The target is alpha-ketoglutarate-dependent dioxygenase alkB homolog 7, mitochondrial, a member of the AlkB enzyme family; the sequence, from Pancrustacea, may be one domain of it. Every structure and every binding verdict below is computed; none is an experimental result.

Target sequence: MTVIEDFLNEDEERSLHEEVEPYMRRLRYEFDHWDDAIHGYRETERLHWNTQNASILQRVRDVAFPPGTPQLSLVHVLDLAKEGVIKPHIDSVRFCGNTIAGLSLLSDSVMRLIHEKNREQVVDILLKRRSLYIMRNTARYEFTHEILGNAHSKFGDQIIPRGRRISVICRNEPDTTTETK

The binder is a 64-residue miniprotein whose two contacting helices are joined by a short loop.

Starting binder sequence: QSVEDELIEAFQKLRKLYRSHGDYKGLVAAAEVQENPDISPEEKIAIFKELRAIAEKMYAKMEQ

Predicted starting complex, target first:
Amino acid sequence: MTVIEDFLNEDEERSLHEEVEPYMRRLRYEFDHWDDAIHGYRETERLHWNTQNASILQRVRDVAFPPGTPQLSLVHVLDLAKEGVIKPHIDSVRFCGNTIAGLSLLSDSVMRLIHEKNREQVVDILLKRRSLYIMRNTARYEFTHEILGNAHSKFGDQIIPRGRRISVICRNEPDTTTETK
Amino acid sequence: QSVEDELIEAFQKLRKLYRSHGDYKGLVAAAEVQENPDISPEEKIAIFKELRAIAEKMYAKMEQ
Repeated sequence: MTVIEDFLNEDEERSLHEEVEPYMRRLRYEFDHWDDAIHGYRETERLHWNTQNASILQRVRDVAFPPGTPQLSLVHVLDLAKEGVIKPHIDSVRFCGNTIAGLSLLSDSVMRLIHEKNREQVVDILLKRRSLYIMRNTARYEFTHEILGNAHSKFGDQIIPRGRRISVICRNEPDTTTETK
Repeated sequence: QSVEDELIEAFQKLRKLYRSHGDYKGLVAAAEVQENPDISPEEKIAIFKELRAIAEKMYAKMEQ
């Protein structure tokens, strides 16, 4: 698990936010899906970005994916309300290969990784506003990850206020032909 | 309800249906239509409703 702080400058964050906000603002937040890992969220996928944002996303892809890695063309935009949470989960192998790369917009947050076979292996990762995280291989497959709710948002002894957070996420293609849930 | 809100709703319903069945090709095709500036909002709505109906029928057959 790698975090690159200050991957975006303030202008780049604003540019991404301004492109997605008109669409995202019109969506309702999803609170009623009690079986889902994510509550208090709204989301979409999109292909095309303006020239500046396409360049920003290419920088993400160049850092996260080795040359020749088949990548998913859709970019996932996830808007988590201030009161929303992402519960512990592992992303489905049907929709994502071994690498997840996400930009953090608008808010700091704490991602908690817990090894699913050794639950005493707990790692908290500070996701600073405008940072890029790259979750790969062992972290991607063998650890559940969650975004702590604001009531529990701390890193070590430091309280980390968590407001509304937008993630912009690039993924590579699943590397298996066998579908699993 | 504006045409823009209706368009967003139609797209989101189709997107969720495709995602729930692992249909990545469907997701890409829907996004191409949504993001195409040469297709009117009204035509996009009609396309998304038709695609959703086709997909629902196809998925129902696969579960029989």

The site has three neighbouring parts. Helix 1 of the binder faces the target's Tyr23 and Arg26, the nearby loop residues Leu27 and Glu30, and the strand residues Glu43, Thr44 and Glu45. Helix 2 lies over the target's Arg46, Leu47, His48, Leu72, Ser73 and Leu74. The binder's loop comes near the target's Arg94 and Phe95. The starting design is the first baseline, and each step is judged against the baseline of the moment.

### Step 1: Both helices

Problem. Helix 1 takes glutamine 12 to asparagine and lysine 16 to arginine; helix 2 takes tyrosine 24 to phenylalanine and glutamate 32 to asparagine. Is this variant a poorer binder of the target than the baseline?

Solution. Yes, a far poorer binder, by prediction, so the baseline stays. Gln12 hydrogen-bonds to the target's Tyr23 and Thr44; Asn12 keeps only its contact with the target's Leu27. Arg16 loses Lys16's salt bridge to the target's Glu30. Tyr24 rests against the target's Leu72 and Leu74 and hydrogen-bonds to the backbone of Ser73 and Leu74, while Phe24 touches only the target's Phe95. Asn32 has a weaker hold on the target's Leu47. One likely factor is the lost polar bonding, since phenylalanine has no hydroxyl, but the four changes cannot be separated.

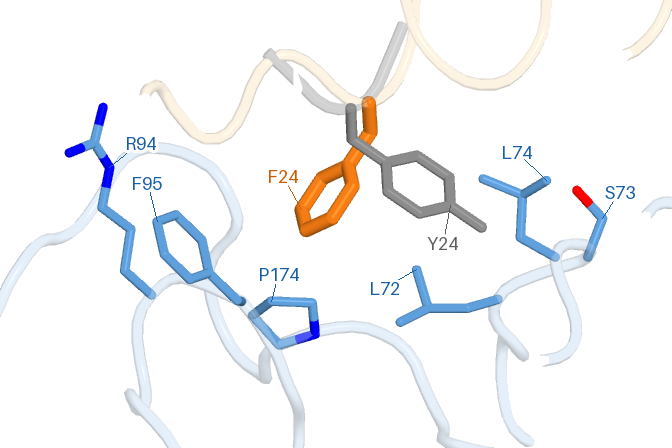
Tyrosine 24 to phenylalanine, old side chain gray and new one orange, with the target's Leu72, Ser73, Leu74, Arg94, Phe95 and Pro174 in blue. Only one of the repeated predictions is pictured each time, with dashes for its possible hydrogen bonds; the text goes by what most predictions agree on, which may be fewer bonds.

### Step 2: Position 11

Problem. Phenylalanine 11, in helix 1, becomes methionine. Rate the change as positive, negative or null for affinity.

Solution. Negative, most likely, and the baseline is unchanged. Phe11 makes only light contact with the target's Tyr23, Thr44 and Glu45; Met11 keeps just the touch on Tyr23. Elsewhere, the model loses Glu4's salt bridge to the target's Arg26, Gln12's hydrogen bond to Thr44 and Leu27's contact with Leu74, and gains a salt bridge from Arg19 to Glu43. Methionine lacks an aromatic ring, which may matter here, though the contacts do not show why distant residues shift.

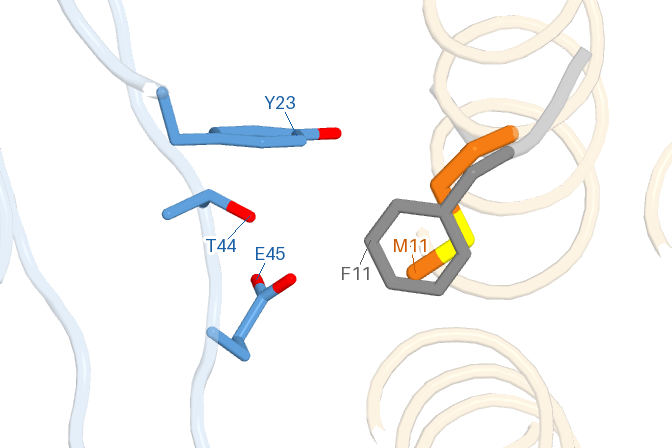
Phenylalanine 11 to methionine, beside the target's Tyr23, Thr44 and Glu45.

### Step 3: Helix ends, loop and helix 2

Problem. Glutamate 4 in helix 1 goes to phenylalanine, glycine 22 in the loop to arginine, and, in helix 2, leucine 27 to lysine and alanine 31 to asparagine. Summarise the binding consequence for the target.

Solution. Strongly reduced binding is predicted, and the baseline holds. In it, Glu4 pairs with the target's Arg26, Gly22 lightly meets Arg94 and Phe95, Leu27 covers Leu74, and Ala31 sits against Leu47. The model cannot place the variant reliably, so its new contacts cannot be read. A plausible contributor is Lys27, which would set a charge where a greasy side chain meets the target's Leu74.

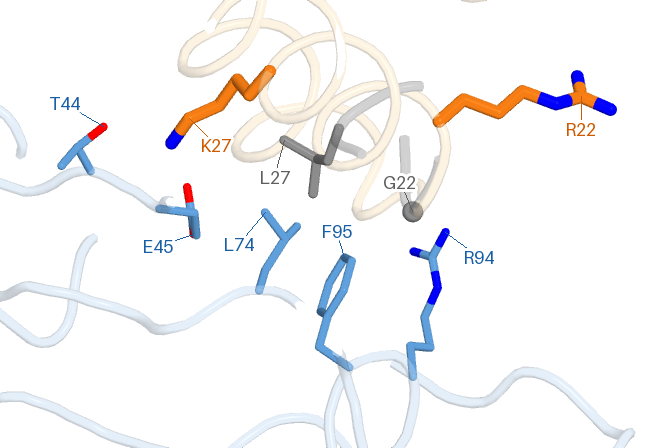
Glycine 22 to arginine and leucine 27 to lysine, laid onto the earlier design's pose, with the target's Thr44, Glu45, Leu74, Arg94 and Phe95.

### Step 4: Four polar positions

Problem. Arginine 15 in helix 1 goes to lysine; in helix 2, tyrosine 24 goes to arginine, glutamine 34 to asparagine and glutamate 35 to leucine. Sort the set into one of three bins: stronger binder, weaker binder or no change.

Solution. Weaker binder, by a large predicted margin; the baseline remains. There, Arg15 forms salt bridges with the target's Glu43 and Glu45, and Tyr24 covers Leu72 and Leu74. Gln34 only skims Tyr23. Glu35 hydrogen-bonds to His48 and to the backbone of Leu47 and His48. The variant again has no dependable pose. Leucine cannot replace Glu35's hydrogen bonds, which may be part of the cost.

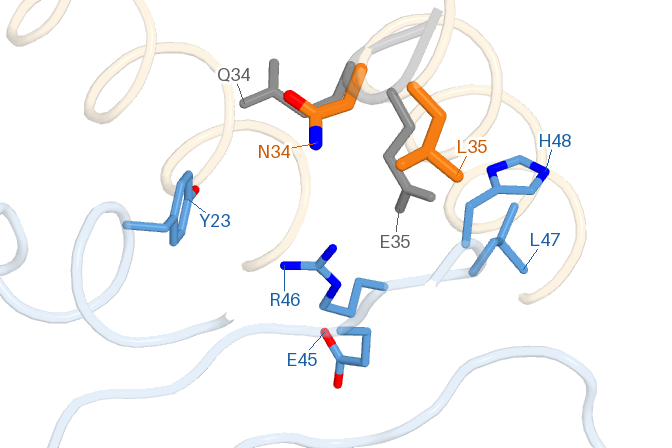
Glutamate 35 to leucine and glutamine 34 to asparagine, laid onto the earlier design's pose, with the target's Tyr23, Glu45, Arg46, Leu47 and His48.

### Step 5: Position 12

Problem. Glutamine 12, in helix 1, becomes leucine. Does this change strengthen or weaken the complex with the target?

Solution. It weakens it greatly, according to the model, and is not carried forward. Gln12 hydrogen-bonds to the target's Tyr23 and Thr44 and leans on Leu27; Leu12 has no lasting contact. Ile8 also loses Tyr23, and Arg15 loses its hydrogen bond to the backbone of Glu43 and its contact with Thr44. Helix 2 gains some contacts, Val28 with Leu47 and Glu35 with Arg46, without rescuing the result. The likely reason is that leucine cannot make the hydrogen bonds glutamine makes.

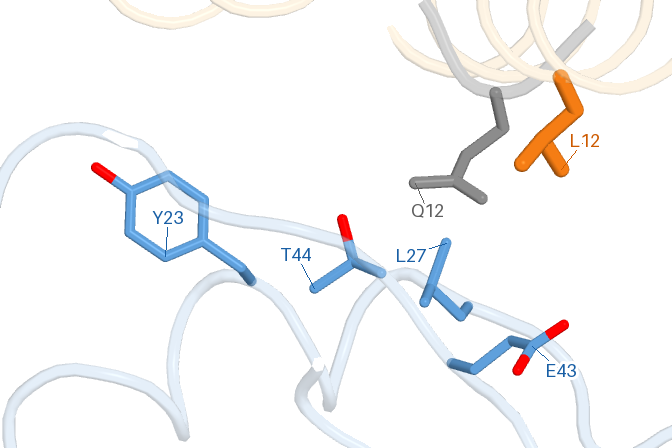
Glutamine 12 to leucine, near the target's Tyr23, Leu27, Glu43 and Thr44.

### Step 6: Two changes per helix

Problem. Helix 1 takes phenylalanine 11 to tyrosine and arginine 19 to histidine; helix 2 takes alanine 31 to valine and glutamate 35 to aspartate. Would you expect the set to destabilise the binder–target complex?

Solution. Yes, the complex is likely destabilised, and severely, so the baseline stands. Yet several contacts grow: Tyr11 meets the target's Tyr23 and hydrogen-bonds to Thr44, and Val31 reaches Glu45, Arg46 and Leu74 as well as Leu47. Against that, His19 swaps a salt bridge with Glu45 for a hydrogen bond. Asp35 drops its contacts with Arg46 and Leu47 and its bond to the His48 side chain; it is shorter than glutamate, which may explain that. Glu4 also releases Arg26, and Gln12 loses Thr44. Which change does the damage is unresolved.

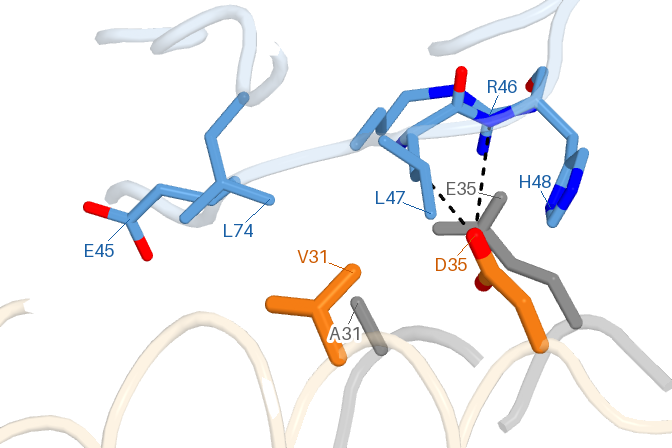
Glutamate 35 to aspartate and alanine 31 to valine, with the target's Glu45, Arg46, Leu47, His48 and Leu74.

### Step 7: Basic and polar swaps

Problem. Arginine 15 to lysine and arginine 19 to serine fall in helix 1; tyrosine 24 to lysine and valine 28 to asparagine fall in helix 2. Is this variant a poorer binder of the target than the baseline?

Solution. Yes, a much poorer one in the predictions, and the baseline is kept. Arg15 and Arg19 both form salt bridges with the target's acidic strand residues, Tyr24 covers Leu72 and Leu74, and Val28 also touches Leu74. No trustworthy pose exists for the variant. Serine has no charge to offer Glu45, a probable but unisolated loss.

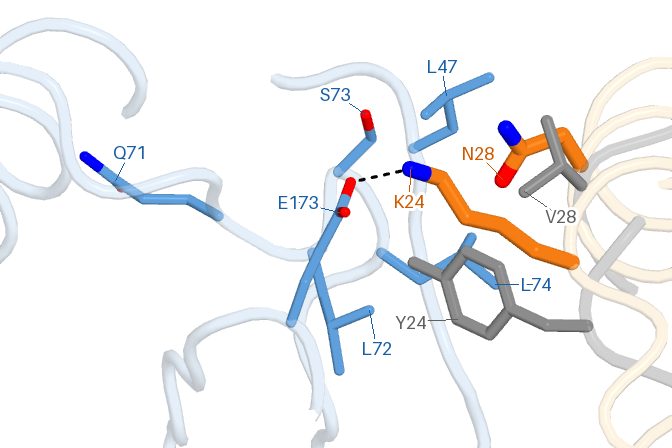
Tyrosine 24 to lysine and valine 28 to asparagine, with the target's Leu47, Gln71, Leu72, Ser73, Leu74 and Glu173.

### Step 8: Position 22

Problem. Glycine 22, in the loop between the helices, becomes tyrosine. Rate the change as positive, negative or null for affinity.

Solution. Positive, most likely, and this variant becomes the new baseline. Gly22 has no side chain and only skims the target's Arg94 and Phe95. Tyr22 settles firmly against both. The gain probably comes from a large aromatic ring filling space beside Phe95 and the arginine.

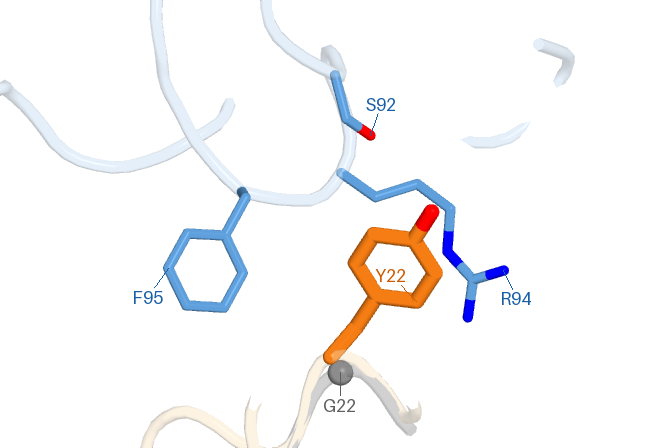
Glycine 22 to tyrosine, beside the target's Ser92, Arg94 and Phe95.

### Step 9: Three in helix 1, one in helix 2

Problem. On top of Tyr22, helix 1 takes leucine 7 to alanine, glutamate 9 to aspartate and lysine 13 to glutamate, and helix 2 takes alanine 31 to valine. Summarise the binding consequence for the target.

Solution. Enhanced binding is predicted, and all four changes join the baseline. Positions 7 and 13 have no steady target contact before or after, and Asp9 gains only a faint touch on the target's Arg28. Val31 extends Ala31's contact with Leu47 to Glu45, Arg46 and Leu74, and Leu27 now also meets Glu45. Valine's extra greasy bulk is a reasonable explanation, but nothing here isolates it.

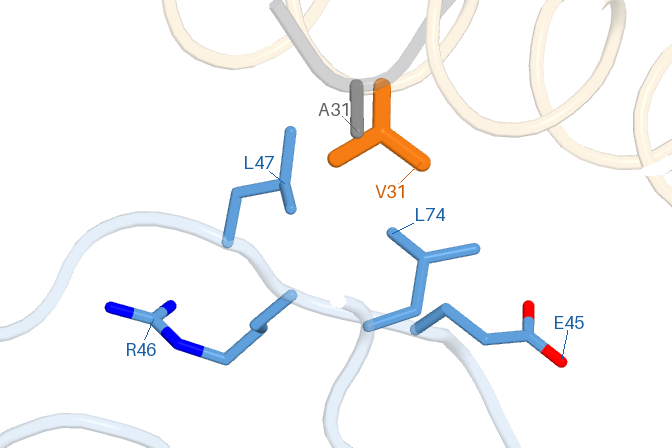
Alanine 31 to valine, with the target's Glu45, Arg46, Leu47 and Leu74.

### Step 10: Position 24

Problem. Tyrosine 24, in helix 2, becomes histidine. Sort the change: stronger binder, weaker binder or no change?

Solution. No change, on the model's reckoning, so the baseline is retained. Tyr24 now touches the target's Leu72, Leu74 and Phe95 and hydrogen-bonds to the backbone of Ser73 and Leu74. His24 keeps Leu72 and Phe95 and bonds instead to the backbone of Arg94. Tyr22 gains Ser92, while Leu27 loses Phe95. Histidine is also aromatic and able to hydrogen-bond, which may be why the exchange balances.

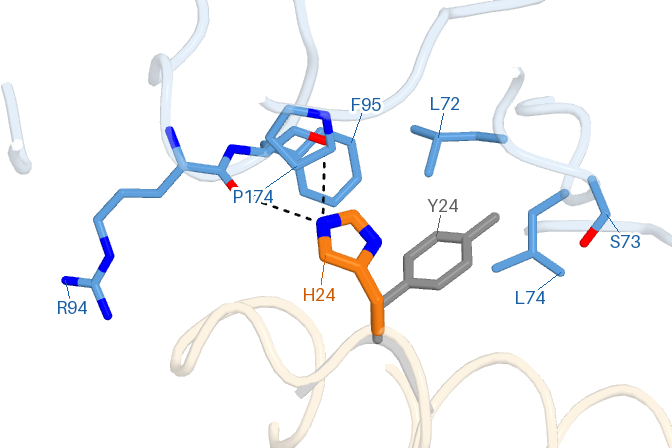
Tyrosine 24 to histidine, with the target's Leu72, Ser73, Leu74, Arg94, Phe95 and Pro174.

### Step 11: Helix 1 and the loop

Problem. Helix 1 takes aspartate 5 to asparagine and phenylalanine 11 to proline; the loop takes tyrosine 22 to arginine and aspartate 23 to glutamate. Does the set strengthen or weaken the complex with the target?

Solution. It weakens it, with a large predicted drop, and the baseline is untouched. There, Asp5 forms a salt bridge with the target's Arg26, Phe11 lightly meets Tyr23 and Thr44, Tyr22 covers Arg94 and Phe95, and Asp23 brushes Phe95. The variant's pose is too uncertain to interpret. Proline tends to disrupt helices, so Pro11 is one suspect among four.

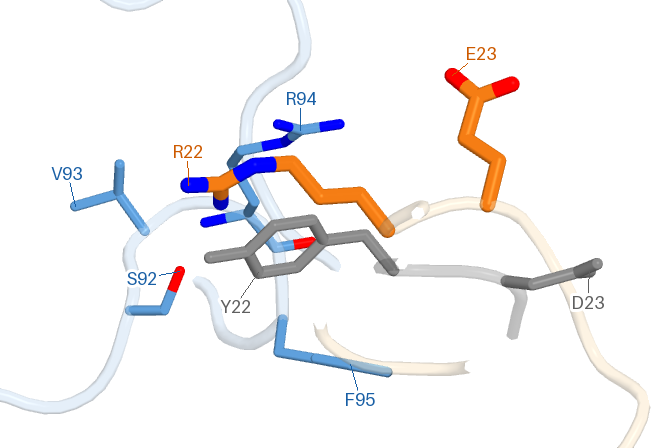
Tyrosine 22 to arginine and aspartate 23 to glutamate, laid onto the earlier design's pose, with the target's Ser92, Val93, Arg94 and Phe95.

### Step 12: Charge and bulk

Problem. Helix 1 takes aspartate 5 to valine and arginine 19 to leucine; helix 2 takes leucine 27 to methionine and valine 31 to threonine. Would you expect the set to destabilise the binder–target complex?

Solution. Yes, the complex is likely destabilised, and the baseline stays put. Val5 loses the salt bridge to the target's Arg26, and Leu19 loses the one to Glu45 while still touching Phe95. Met27 preserves Leu27's contacts with Glu45, Leu74 and Phe95. Thr31 gives up only Glu45. Arg15 also loses its salt bridge to Glu45, though Gln12 gains a bond to the backbone of Glu43. The missing charge pairs are the likeliest cause.

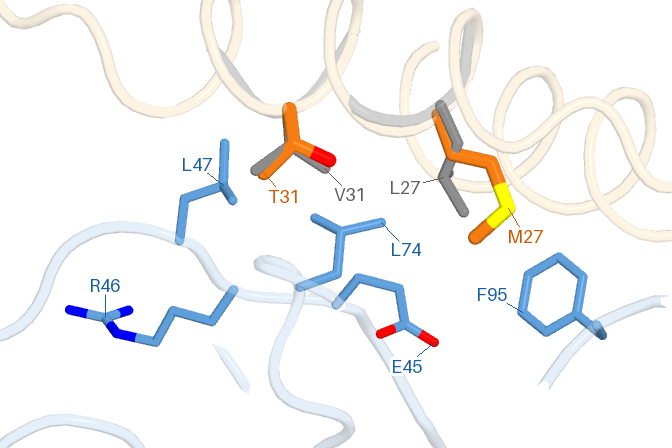
Valine 31 to threonine and leucine 27 to methionine, with the target's Glu45, Arg46, Leu47, Leu74 and Phe95.

### Step 13: From helix 1 to helix 2

Problem. Tyrosine 18 in helix 1 goes to methionine, tyrosine 22 in the loop to glutamate, and, in helix 2, tyrosine 24 to valine and glutamate 35 to isoleucine. Is this variant a poorer binder of the target than the baseline?

Solution. Yes, far poorer, as modelled, and the baseline survives. Position 18 never holds the target. Glu22 gains a salt bridge with the target's Arg94 and a hydrogen bond to Ser92 but loses Phe95. Val24 retains only Phe95, and Ile35 only His48. Ile8 and Gln12 also lose Tyr23. Valine and isoleucine cannot supply the side-chain hydrogen bonds they replace, a likely share of the loss.

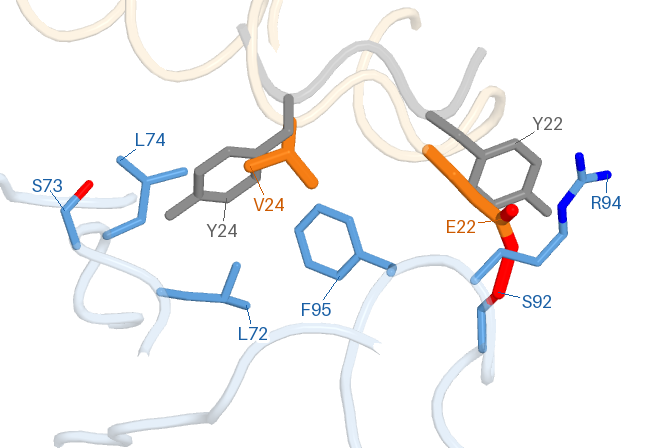
Tyrosine 24 to valine and tyrosine 22 to glutamate, with the target's Leu72, Ser73, Leu74, Ser92, Arg94 and Phe95.

### Step 14: Helix 1, loop and helix 2

Problem. Phenylalanine 11 to tyrosine and lysine 16 to proline fall in helix 1, tyrosine 22 to arginine in the loop, and valine 28 to methionine in helix 2. Rate the set as positive, negative or null for affinity.

Solution. Negative, most likely, and strongly so; the baseline carries on. Tyr11 gains contact with the target's Tyr23 and a hydrogen bond to Thr44. Pro16 loses the salt bridge to Glu30. Arg22 bonds to Ser92 and stays against Arg94 but leaves Phe95. Met28 still touches Leu74, while Val31 loses Arg46 and Leu47, and Glu32 loses Leu47. A proline within helix 1 may disturb its shape, though the set does not prove it.

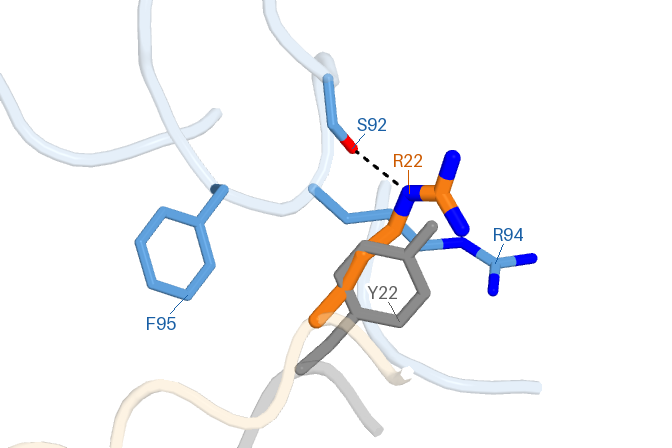
Tyrosine 22 to arginine, with the target's Ser92, Arg94 and Phe95.

### Step 15: Position 4

Problem. Glutamate 4, near the start of helix 1, becomes glutamine. Summarise the binding consequence for the target.

Solution. Unaltered binding is expected, and the baseline is left as it is. In this baseline Glu4 only grazes the target's Arg26, and Gln4 does the same. With so light a contact, removing the charge probably costs little.

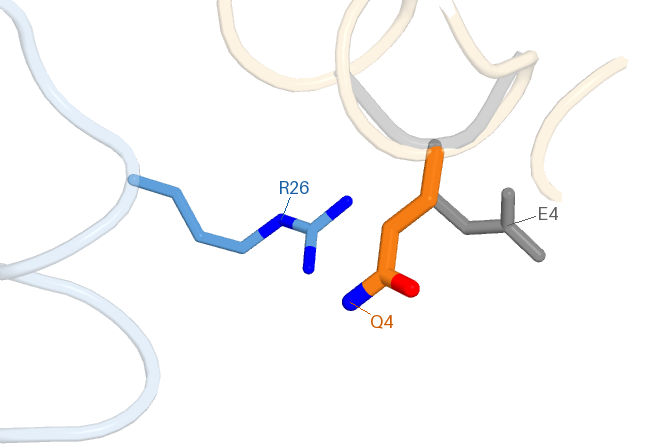
Glutamate 4 to glutamine, beside the target's Arg26.

### Step 16: Helix 1, loop and helix 2 again

Problem. Helix 1 takes alanine 7 to leucine and aspartate 9 to glutamate, the loop takes tyrosine 22 to glycine, and helix 2 takes valine 31 to alanine. Sort the set: stronger binder, weaker binder or no change?

Solution. Weaker binder, the model suggests, so the baseline is not replaced. Gly22 falls back to a light touch on the target's Arg94 and Phe95, and Ala31 keeps only Leu47. Leu27 loses Glu45, Glu9 loses its faint contact with Arg28, and Leu7 makes none. Less bulk at 22 and 31 is the probable reason, with the shares unknown.

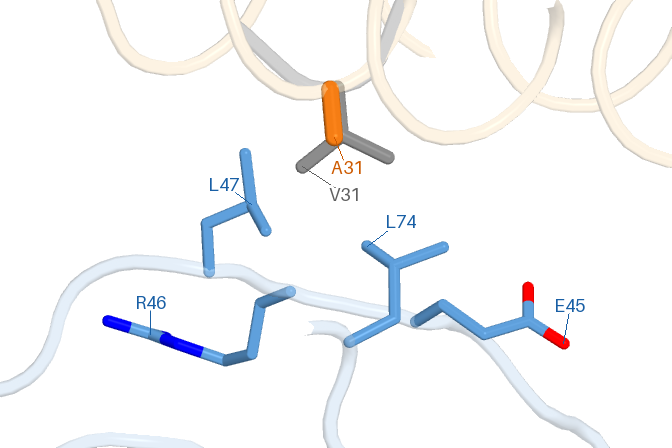
Valine 31 to alanine, with the target's Glu45, Arg46, Leu47 and Leu74.

### What this target wants

The best design by prediction is the baseline set in step 9: the starting sequence with Tyr22, Ala7, Asp9, Glu13 and Val31.

Final binder sequence: QSVEDEAIDAFQELRKLYRSHYDYKGLVAAVEVQENPDISPEEKIAIFKELRAIAEKMYAKMEQ

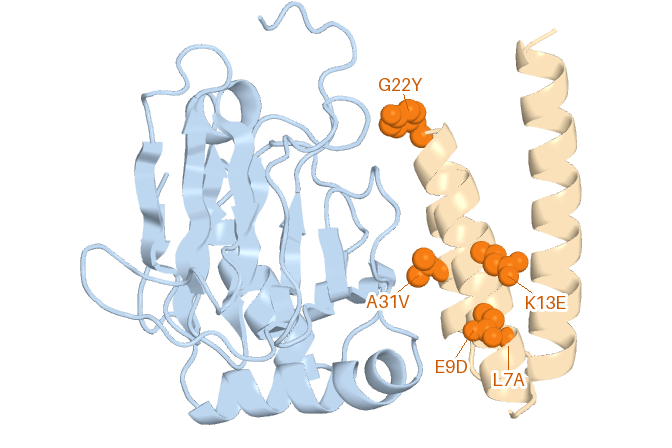
The whole final complex, target pale blue and binder pale orange, with the side chains that differ from the start as orange spheres.

For helix 1, the predictions favor charge and hydrogen bonding. Asp5 pairs with the target's Arg26, Lys16 with Glu30, and Arg15 and Arg19 with the acidic strand; every set that alters these scores worse, though always in company. Gln12 has firmer support, since leucine alone is very costly. Phe11 is preferred to methionine, while tyrosine there is tested only in mixed sets. Glu4 appears free to become glutamine.

In the loop, position 22 favors a large aromatic. Tyrosine alone improves on glycine, and the sets that put arginine, glutamate or glycine there all fall short, even when new polar contacts form.

For helix 2, greasy side chains at 27, 28 and 31 suit the target's Leu47 and Leu74, with valine at 31 favored but never tested alone. Position 24 wants an aromatic that can also hydrogen-bond: tyrosine and histidine look equivalent. Glu35 is best left alone, as aspartate, leucine and isoleucine all appear in much weaker sets.

The predictions advise against breaking charge pairs, putting polar groups against the leucines, or placing proline in helix 1. They also warn that added contacts do not guarantee a better binder.